Target, a GGDEF domain-containing protein from Pseudomonas: MFDQVISLESGRDVLTRLLNRRCLQSVMLRELNYLRRNESFLSVLTIDIDSFKFINDSYGHAVGDEVIKRVATLVSESVRGGDYVFRLGGEEFLVVLVEASEIPARRVAEKICRRVQKEIISINDGRSISVTVSIGVAEYDGHPDYTRLLKASDAALYVAKSNGRNQVVVSSSLHVN

Starting design, a 63-residue minibinder: SLEFIKGFSDEQAQLVYDMMMLTLEQARARKAPNAGQVRQNAVELQAFLKAEGFKVDFREIPQ

A model of the two together, with the target as the first chain:
Amino acid sequence: MFDQVISLESGRDVLTRLLNRRCLQSVMLRELNYLRRNESFLSVLTIDIDSFKFINDSYGHAVGDEVIKRVATLVSESVRGGDYVFRLGGEEFLVVLVEASEIPARRVAEKICRRVQKEIISINDGRSISVTVSIGVAEYDGHPDYTRLLKASDAALYVAKSNGRNQVVVSSSLHVN
Amino acid sequence: SLEFIKGFSDEQAQLVYDMMMLTLEQARARKAPNAGQVRQNAVELQAFLKAEGFKVDFREIPQ
Repeated sequence: MFDQVISLESGRDVLTRLLNRRCLQSVMLRELNYLRRNESFLSVLTIDIDSFKFINDSYGHAVGDEVIKRVATLVSESVRGGDYVFRLGGEEFLVVLVEASEIPARRVAEKICRRVQKEIISINDGRSISVTVSIGVAEYDGHPDYTRLLKASDAALYVAKSNGRNQVVVSSSLHVN
Repeated sequence: SLEFIKGFSDEQAQLVYDMMMLTLEQARARKAPNAGQVRQNAVELQAFLKAEGFKVDFREIPQ
């Protein structure tokens, strides 16, 4: 059932071929069940493309789609084969890092953020554009409701945007203060 | 948009508030060019949390 779900066209985003929101619950329940039995770590990254509406408004939706595809590629290249990459909608991505605690998860998020910042995206009319992403990071805290983890990552992402975008925020600072 | 917060518990709202206040403190301490915008974002978050009735330990937001 699980392998069948993630291989079906209905579980994949048409534009990027990443996993879509329909697969999210199945992935989370399987990985958290495994993690609890094996005393392992899991973290998530919530990623938004900064100022994506401006890109669509300035260059058109075809360029916006190319930006989404390029970011999807950079994210996928920055994670291991056992990790999961989702496009949740629009300009939003989710990464599930298996066997990764907060420190290695932050390191992956920082790598993604810097790679996107450095990427020069060539568009068909000979011009080039650059974009950035903001990223919220959260480590699984043991709670049986996995949406708590996603909410922590969403909160960290909100703060990253509020602090000026193009940066990583880790939700663990919420727990420490 | 602050709509994502509407499903949060008071504990989760407190966490996002604390993180926003820490971010503002850090921006002010390093005299970041965007500290004014960070302050405005903190003010908006506080107003939203109060309007939604979250039980959060609100602090004074410095000028």

The site was a mostly helical surface of the target, running from basic R148 and K151, past D154 and a hydrophobic patch of A155, A156, Y158 and V159, to polar S162 and N163, with V169 on a neighbouring strand. The binder met it with its N-terminal loop, two helices and the loop between them. All structures and effects on binding were computed with a model that scored the interface, and none was measured.

## Design 1: T23I

T23I, in the binder's first helix, was predicted to bind far worse than the starting design. T23 had rested against target V159 and N163, and with isoleucine the model could not place the binder reliably. Isoleucine keeps threonine's branching but replaces its hydroxyl with a larger, nonpolar group, so either crowding or lost polarity may have been responsible.

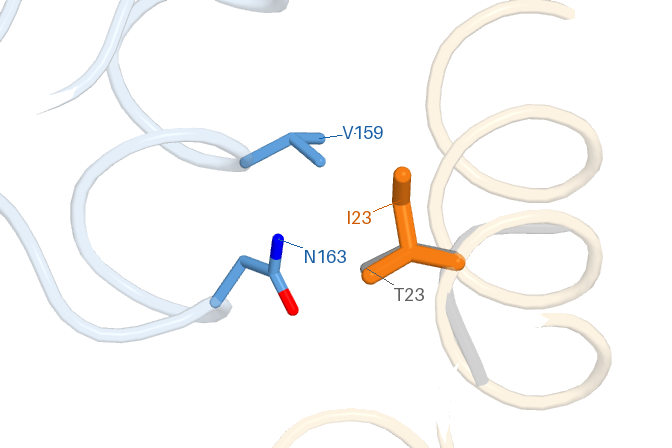
T23I laid onto the earlier design's pose, with the old side chain in gray, the new one in orange and target V159 and N163 in blue. In every panel, a dashed line is a polar contact in that particular model; some don't hold up in repeat predictions, and the text doesn't count them.

## Design 2: M19L

With M19L in the first helix, the modelled interaction was essentially unchanged. Leucine kept methionine's contacts with target A156, V159 and L174, and exchanged V169 for A155 and S171. Elsewhere, binder V38 reached target N163. Either hydrophobic side chain seemed to suit this patch, and the running best kept M19.

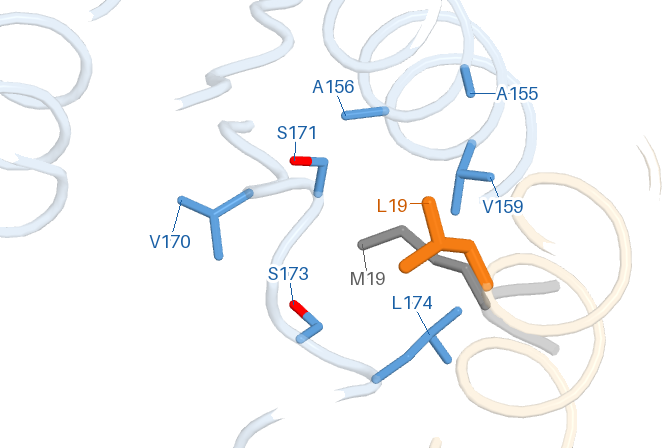
M19L among target A155, A156, V159, S171 and L174.

## Design 3: T23F

The mutation T23F was far inferior to the starting design by the score. Where threonine had fitted against target V159 and N163, phenylalanine left the binding arrangement uncertain. A rigid aromatic ring was probably too large for the space.

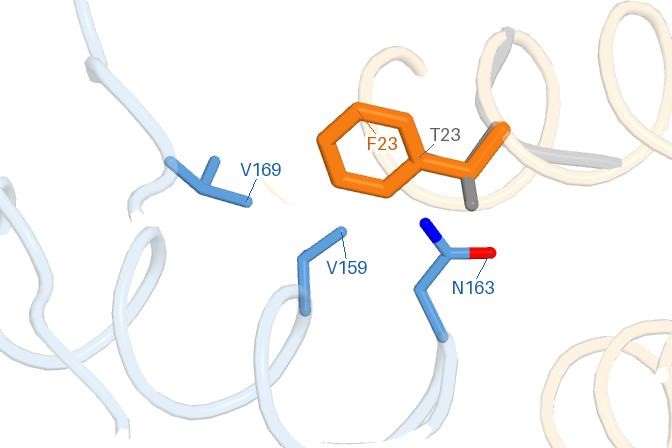
T23F overlaid on the earlier pose, beside target V159, N163 and V169.

## Design 4: M20I

M20I made the binder much less likely to bind, by the model. M20 had reached from the first helix to target S162, and the variant had no dependable pose to compare. Isoleucine is shorter and branches next to the backbone, so it may have been unable to follow methionine's flexible path.

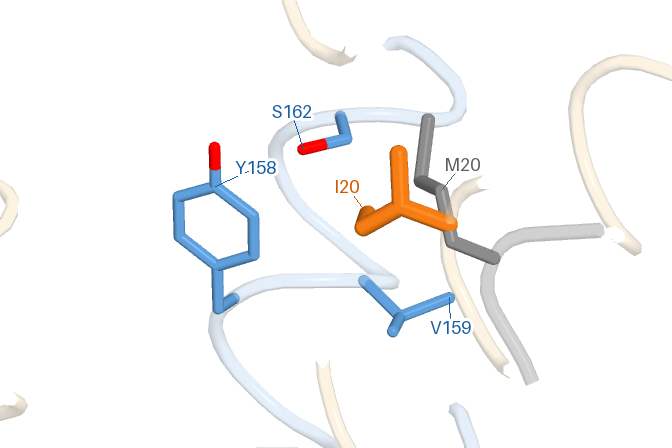
M20I with target Y158, V159 and S162.

## Design 5: E11D

E11D, early in the first helix, was predicted to bind better and became the running best. Aspartate retained the salt bridge that glutamate had made with target R148, while binder L15 lost its contact with target L174. The shorter acid may have given up less freedom in forming the same ion pair, but the contacts alone did not explain the gain.

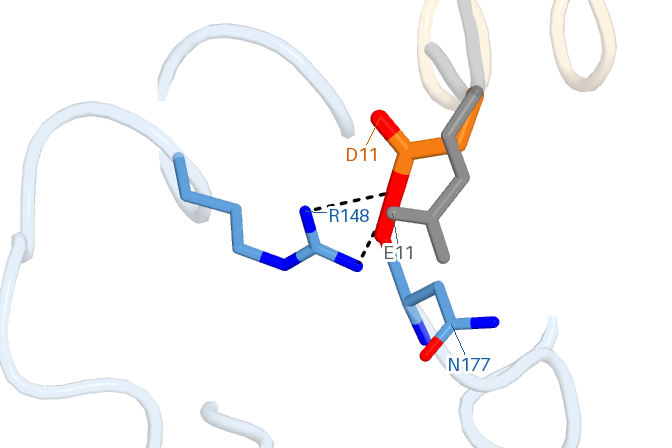
E11D with target R148 and N177.

## Design 6: D11T

The modelled interaction got much weaker with D11T, so D11 stayed. Aspartate had paired with target R148, which neutral threonine cannot do through a salt bridge, and no reliable complex emerged. Since both acids had supported a pose, negative charge appeared to matter here, although threonine's branched shape could also have contributed.

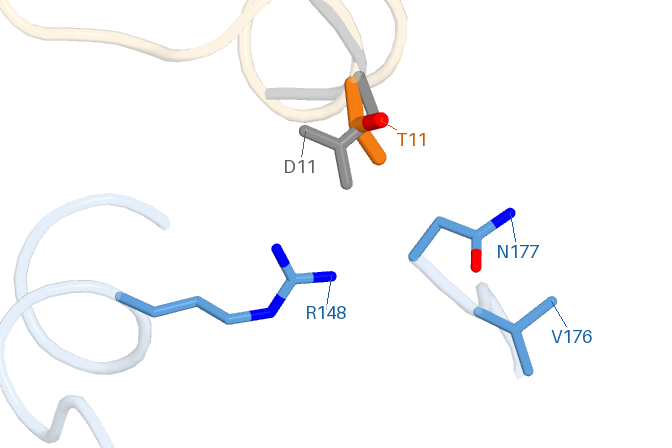
D11T placed on the earlier pose, near target R148, V176 and N177.

## Design 7: N41L

In the second helix, N41L was far inferior to the running best by the score. N41 had lain against target S162 and hydrogen-bonded to its backbone. Leucine is similar in size but has no polar side-chain group, and losing that bond was a plausible reason why the model could no longer settle on a placement.

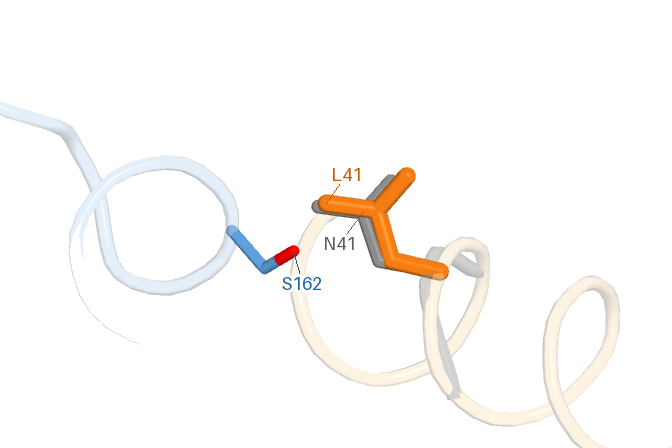
N41L superimposed on the earlier pose, next to target S162.

## Design 8: F8D

F8D, in the N-terminal loop, was predicted to bind much worse. The phenylalanine had leaned on target K151, and the variant could not be positioned with confidence. An acid might seem a natural partner for lysine, but much of lysine's side chain is hydrocarbon. The ring probably covered that stretch, or supported the loop, in a way aspartate could not.

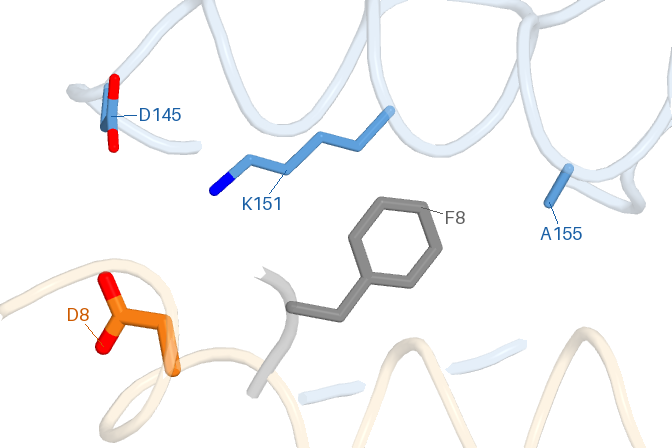
F8D laid onto the earlier pose, with target D145, K151 and A155.

## Design 9: V16Q

By the model, V16Q left the binder far less likely to bind. From the first helix, V16 had contacted target A155 and Y158 in the hydrophobic middle of the site. Glutamine gave no trustworthy pose, perhaps because it put a longer, polar side chain where there was little room and little to hydrogen-bond with.

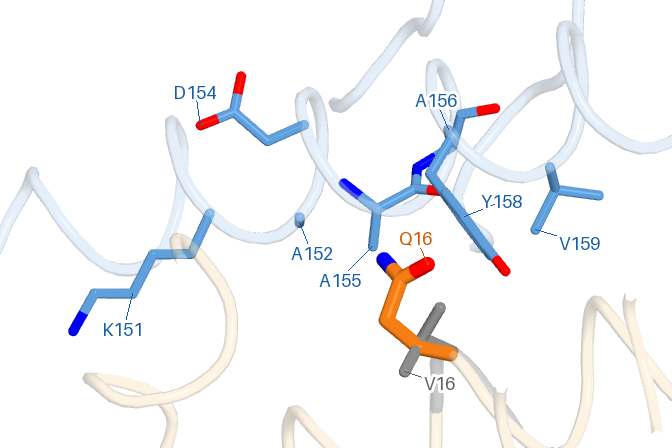
V16Q overlaid on the earlier pose, among target residues including D154, A155, Y158 and V159.

## Design 10: N41Q

N41Q made the modelled interaction much weaker, and the running best still carried only E11D. Glutamine preserved the amide with which asparagine had bonded to the backbone of target S162, yet the binder's placement became uncertain. Together with N41L, this suggested that the position needed both a polar group and the reach of asparagine.

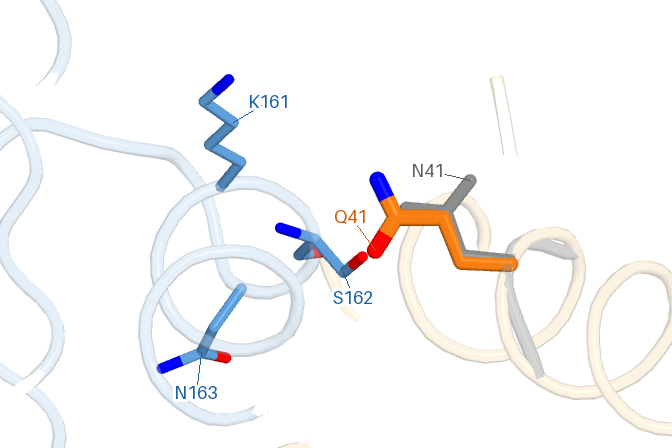
N41Q placed on the earlier pose, beside target K161, S162 and N163.

## Design 11: Q12E

Q12E, in the first helix, was far superior by the score and joined E11D in the running best. Glutamine had only grazed target R148 and K151 in the preceding best design. Glutamate formed salt bridges with both and lay against K151, while binder L15 gained contacts with target A152 and S172. The two side chains are nearly the same shape, so charge complementarity was the likeliest cause.

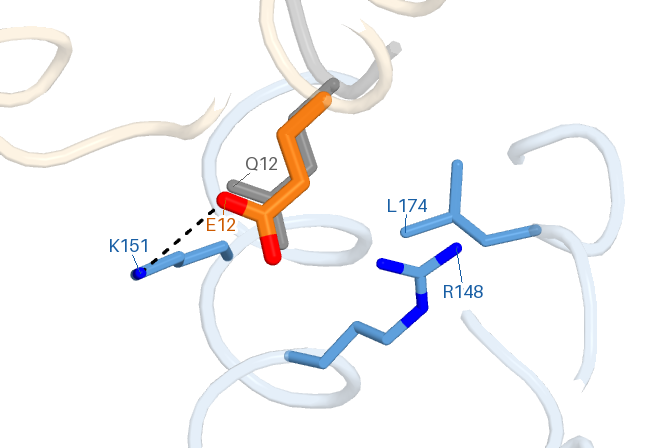
Q12E with target R148, K151 and L174.

## Design 12: L45G

With L45G in the second helix, the binder was predicted to bind far worse. L45 had sat against target Y158, and the model found no convincing arrangement without it. Glycine removes the hydrophobic side chain and also tends to destabilize helices, and this design could not separate the two effects.

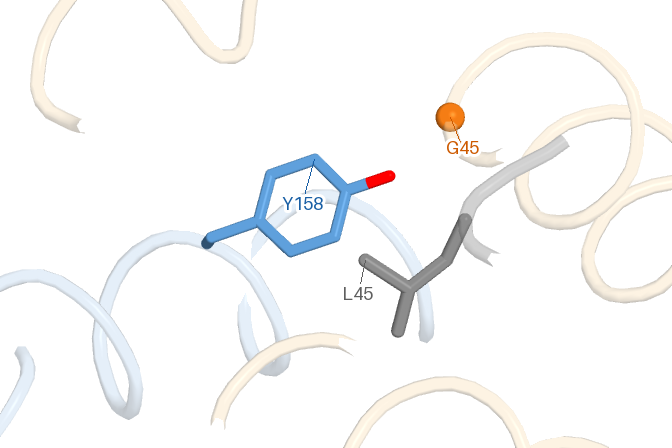
L45G beside target Y158.

## Design 13: L15K

The modelled interaction got stronger with L15K, which was carried forward with E11D and Q12E. Leucine had touched target A152 and S172 from the first helix. Lysine instead lay close to target R148, another positive charge, and binder V16 lost contact with target Y158. Both changes would ordinarily look unfavorable, so the contacts did not account for the result.

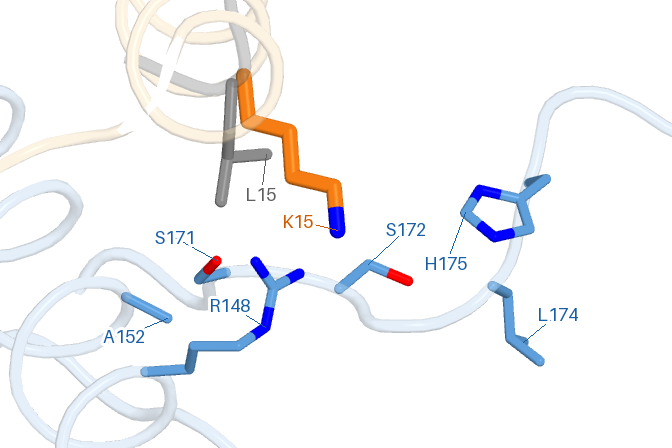
L15K with target R148, A152, S172 and their neighbours.

## Design 14: T23L

T23L was inferior to the running best by the score and was not kept. Leucine still touched target N163 but exchanged V159 for S162. Binder M19 lost target A156 and S171, although binder V16 regained target Y158 and binder N34 gained a hydrogen bond to target N163. The larger side chain may have shifted the helix, consistent with the poor showing of isoleucine and phenylalanine in the starting design.

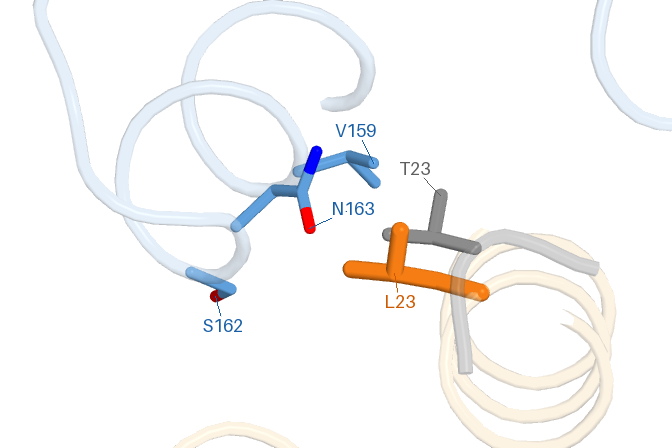
T23L with target V159, S162 and N163.

## Design 15: L2M

L2M, near the binder's N-terminus, was predicted to bind about as well as the running best, which kept L2. Methionine rested on target Y158 as leucine had, and binder M20 also came into contact with that ring. One hydrophobic side chain apparently stood in for the other.

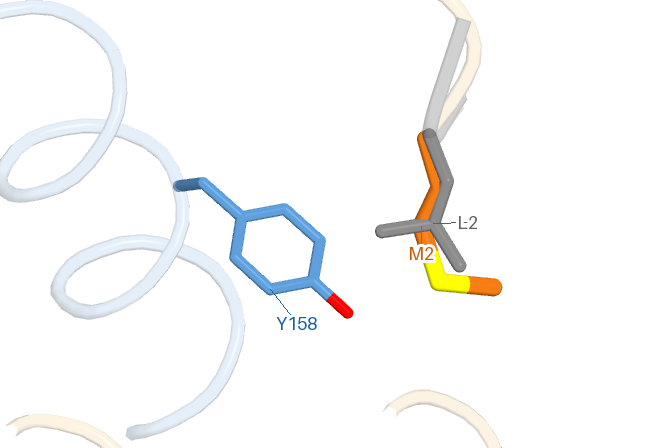
L2M next to target Y158.

## Design 16: K15T

The K15T design was less likely to bind, by the model, and lysine was retained. Threonine removed the positive charge near target R148 and made only glancing contact with target L174. Lysine thus outranked both leucine and threonine here. Its long, solvent-friendly side chain may have suited this part of the helix, but the contacts gave no clear reason.

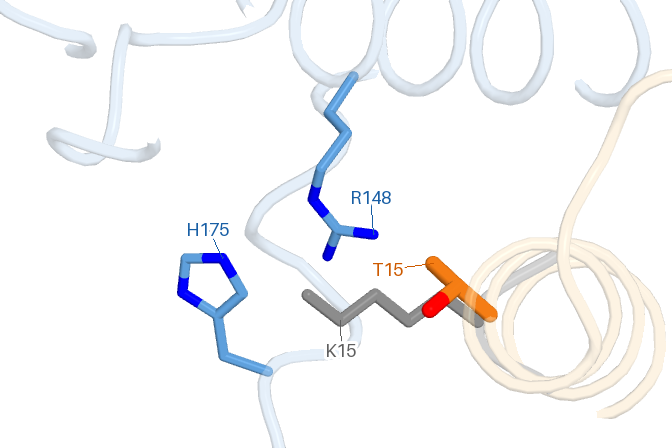
K15T with target R148 and H175.

## Design 17: L2E

L2E left the modelled interaction about level, and the running best did not change. Glutamate kept leucine's contact with target Y158 and added a hydrogen bond to it, while binder V16 and M20 also reached the ring. These additions brought no clear benefit. With leucine, methionine and glutamate ranking alike, this loop position appeared tolerant.

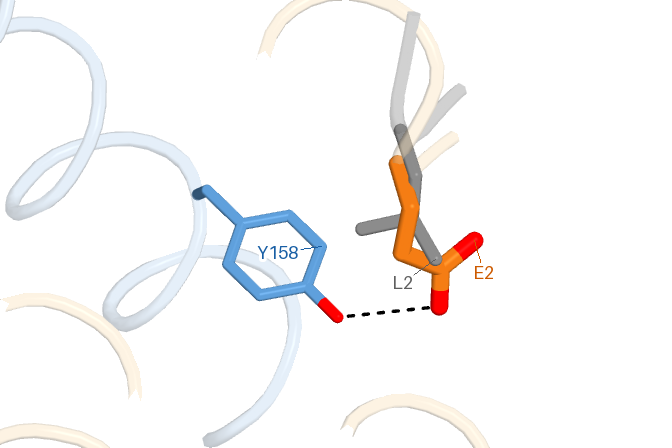
L2E next to target Y158.

## The overall best

The best was design 13, which combined E11D, Q12E and L15K. It was predicted to bind far better than the starting design, and the model was confident in its interface.

Final sequence: SLEFIKGFSDDEAQKVYDMMMLTLEQARARKAPNAGQVRQNAVELQAFLKAEGFKVDFREIPQ

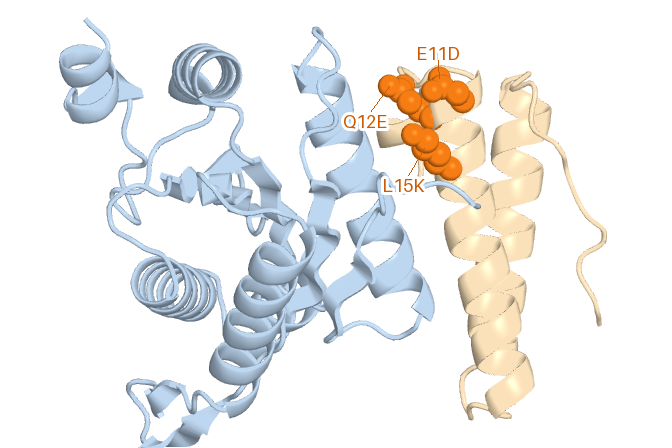
The whole final complex, with the target in pale blue, the binder in pale orange and the side chains changed by E11D, Q12E and L15K as orange spheres.

## What this target wants from a binder

The predictions favored acidic side chains facing target R148 and K151. Glutamate at binder position 12 engaged both and gave the largest gain, while position 11 did best with aspartate and poorly with threonine. The preference for acids did not extend to position 8, where phenylalanine ranked far above aspartate. At position 15, lysine was favored despite the nearby positive charge.

Across the middle of the site, the predictions favored hydrophobic side chains. Binder V16 lay against target A155 and binder L45 against target Y158, and glutamine at the first or glycine at the second was very costly. Position 19 accepted methionine or leucine, whereas position 20 strongly preferred methionine to isoleucine. Position 2 offered room for variation.

At target S162 and N163, the predictions favored compact polar residues: asparagine at binder position 41 for its hydrogen bond to the target backbone, and threonine at position 23. Longer or more hydrophobic replacements at either position are the ones to avoid. Binder F4, G7 and N34 also contacted the target in both the starting and final models, but they were never mutated, so their preferences remained untested.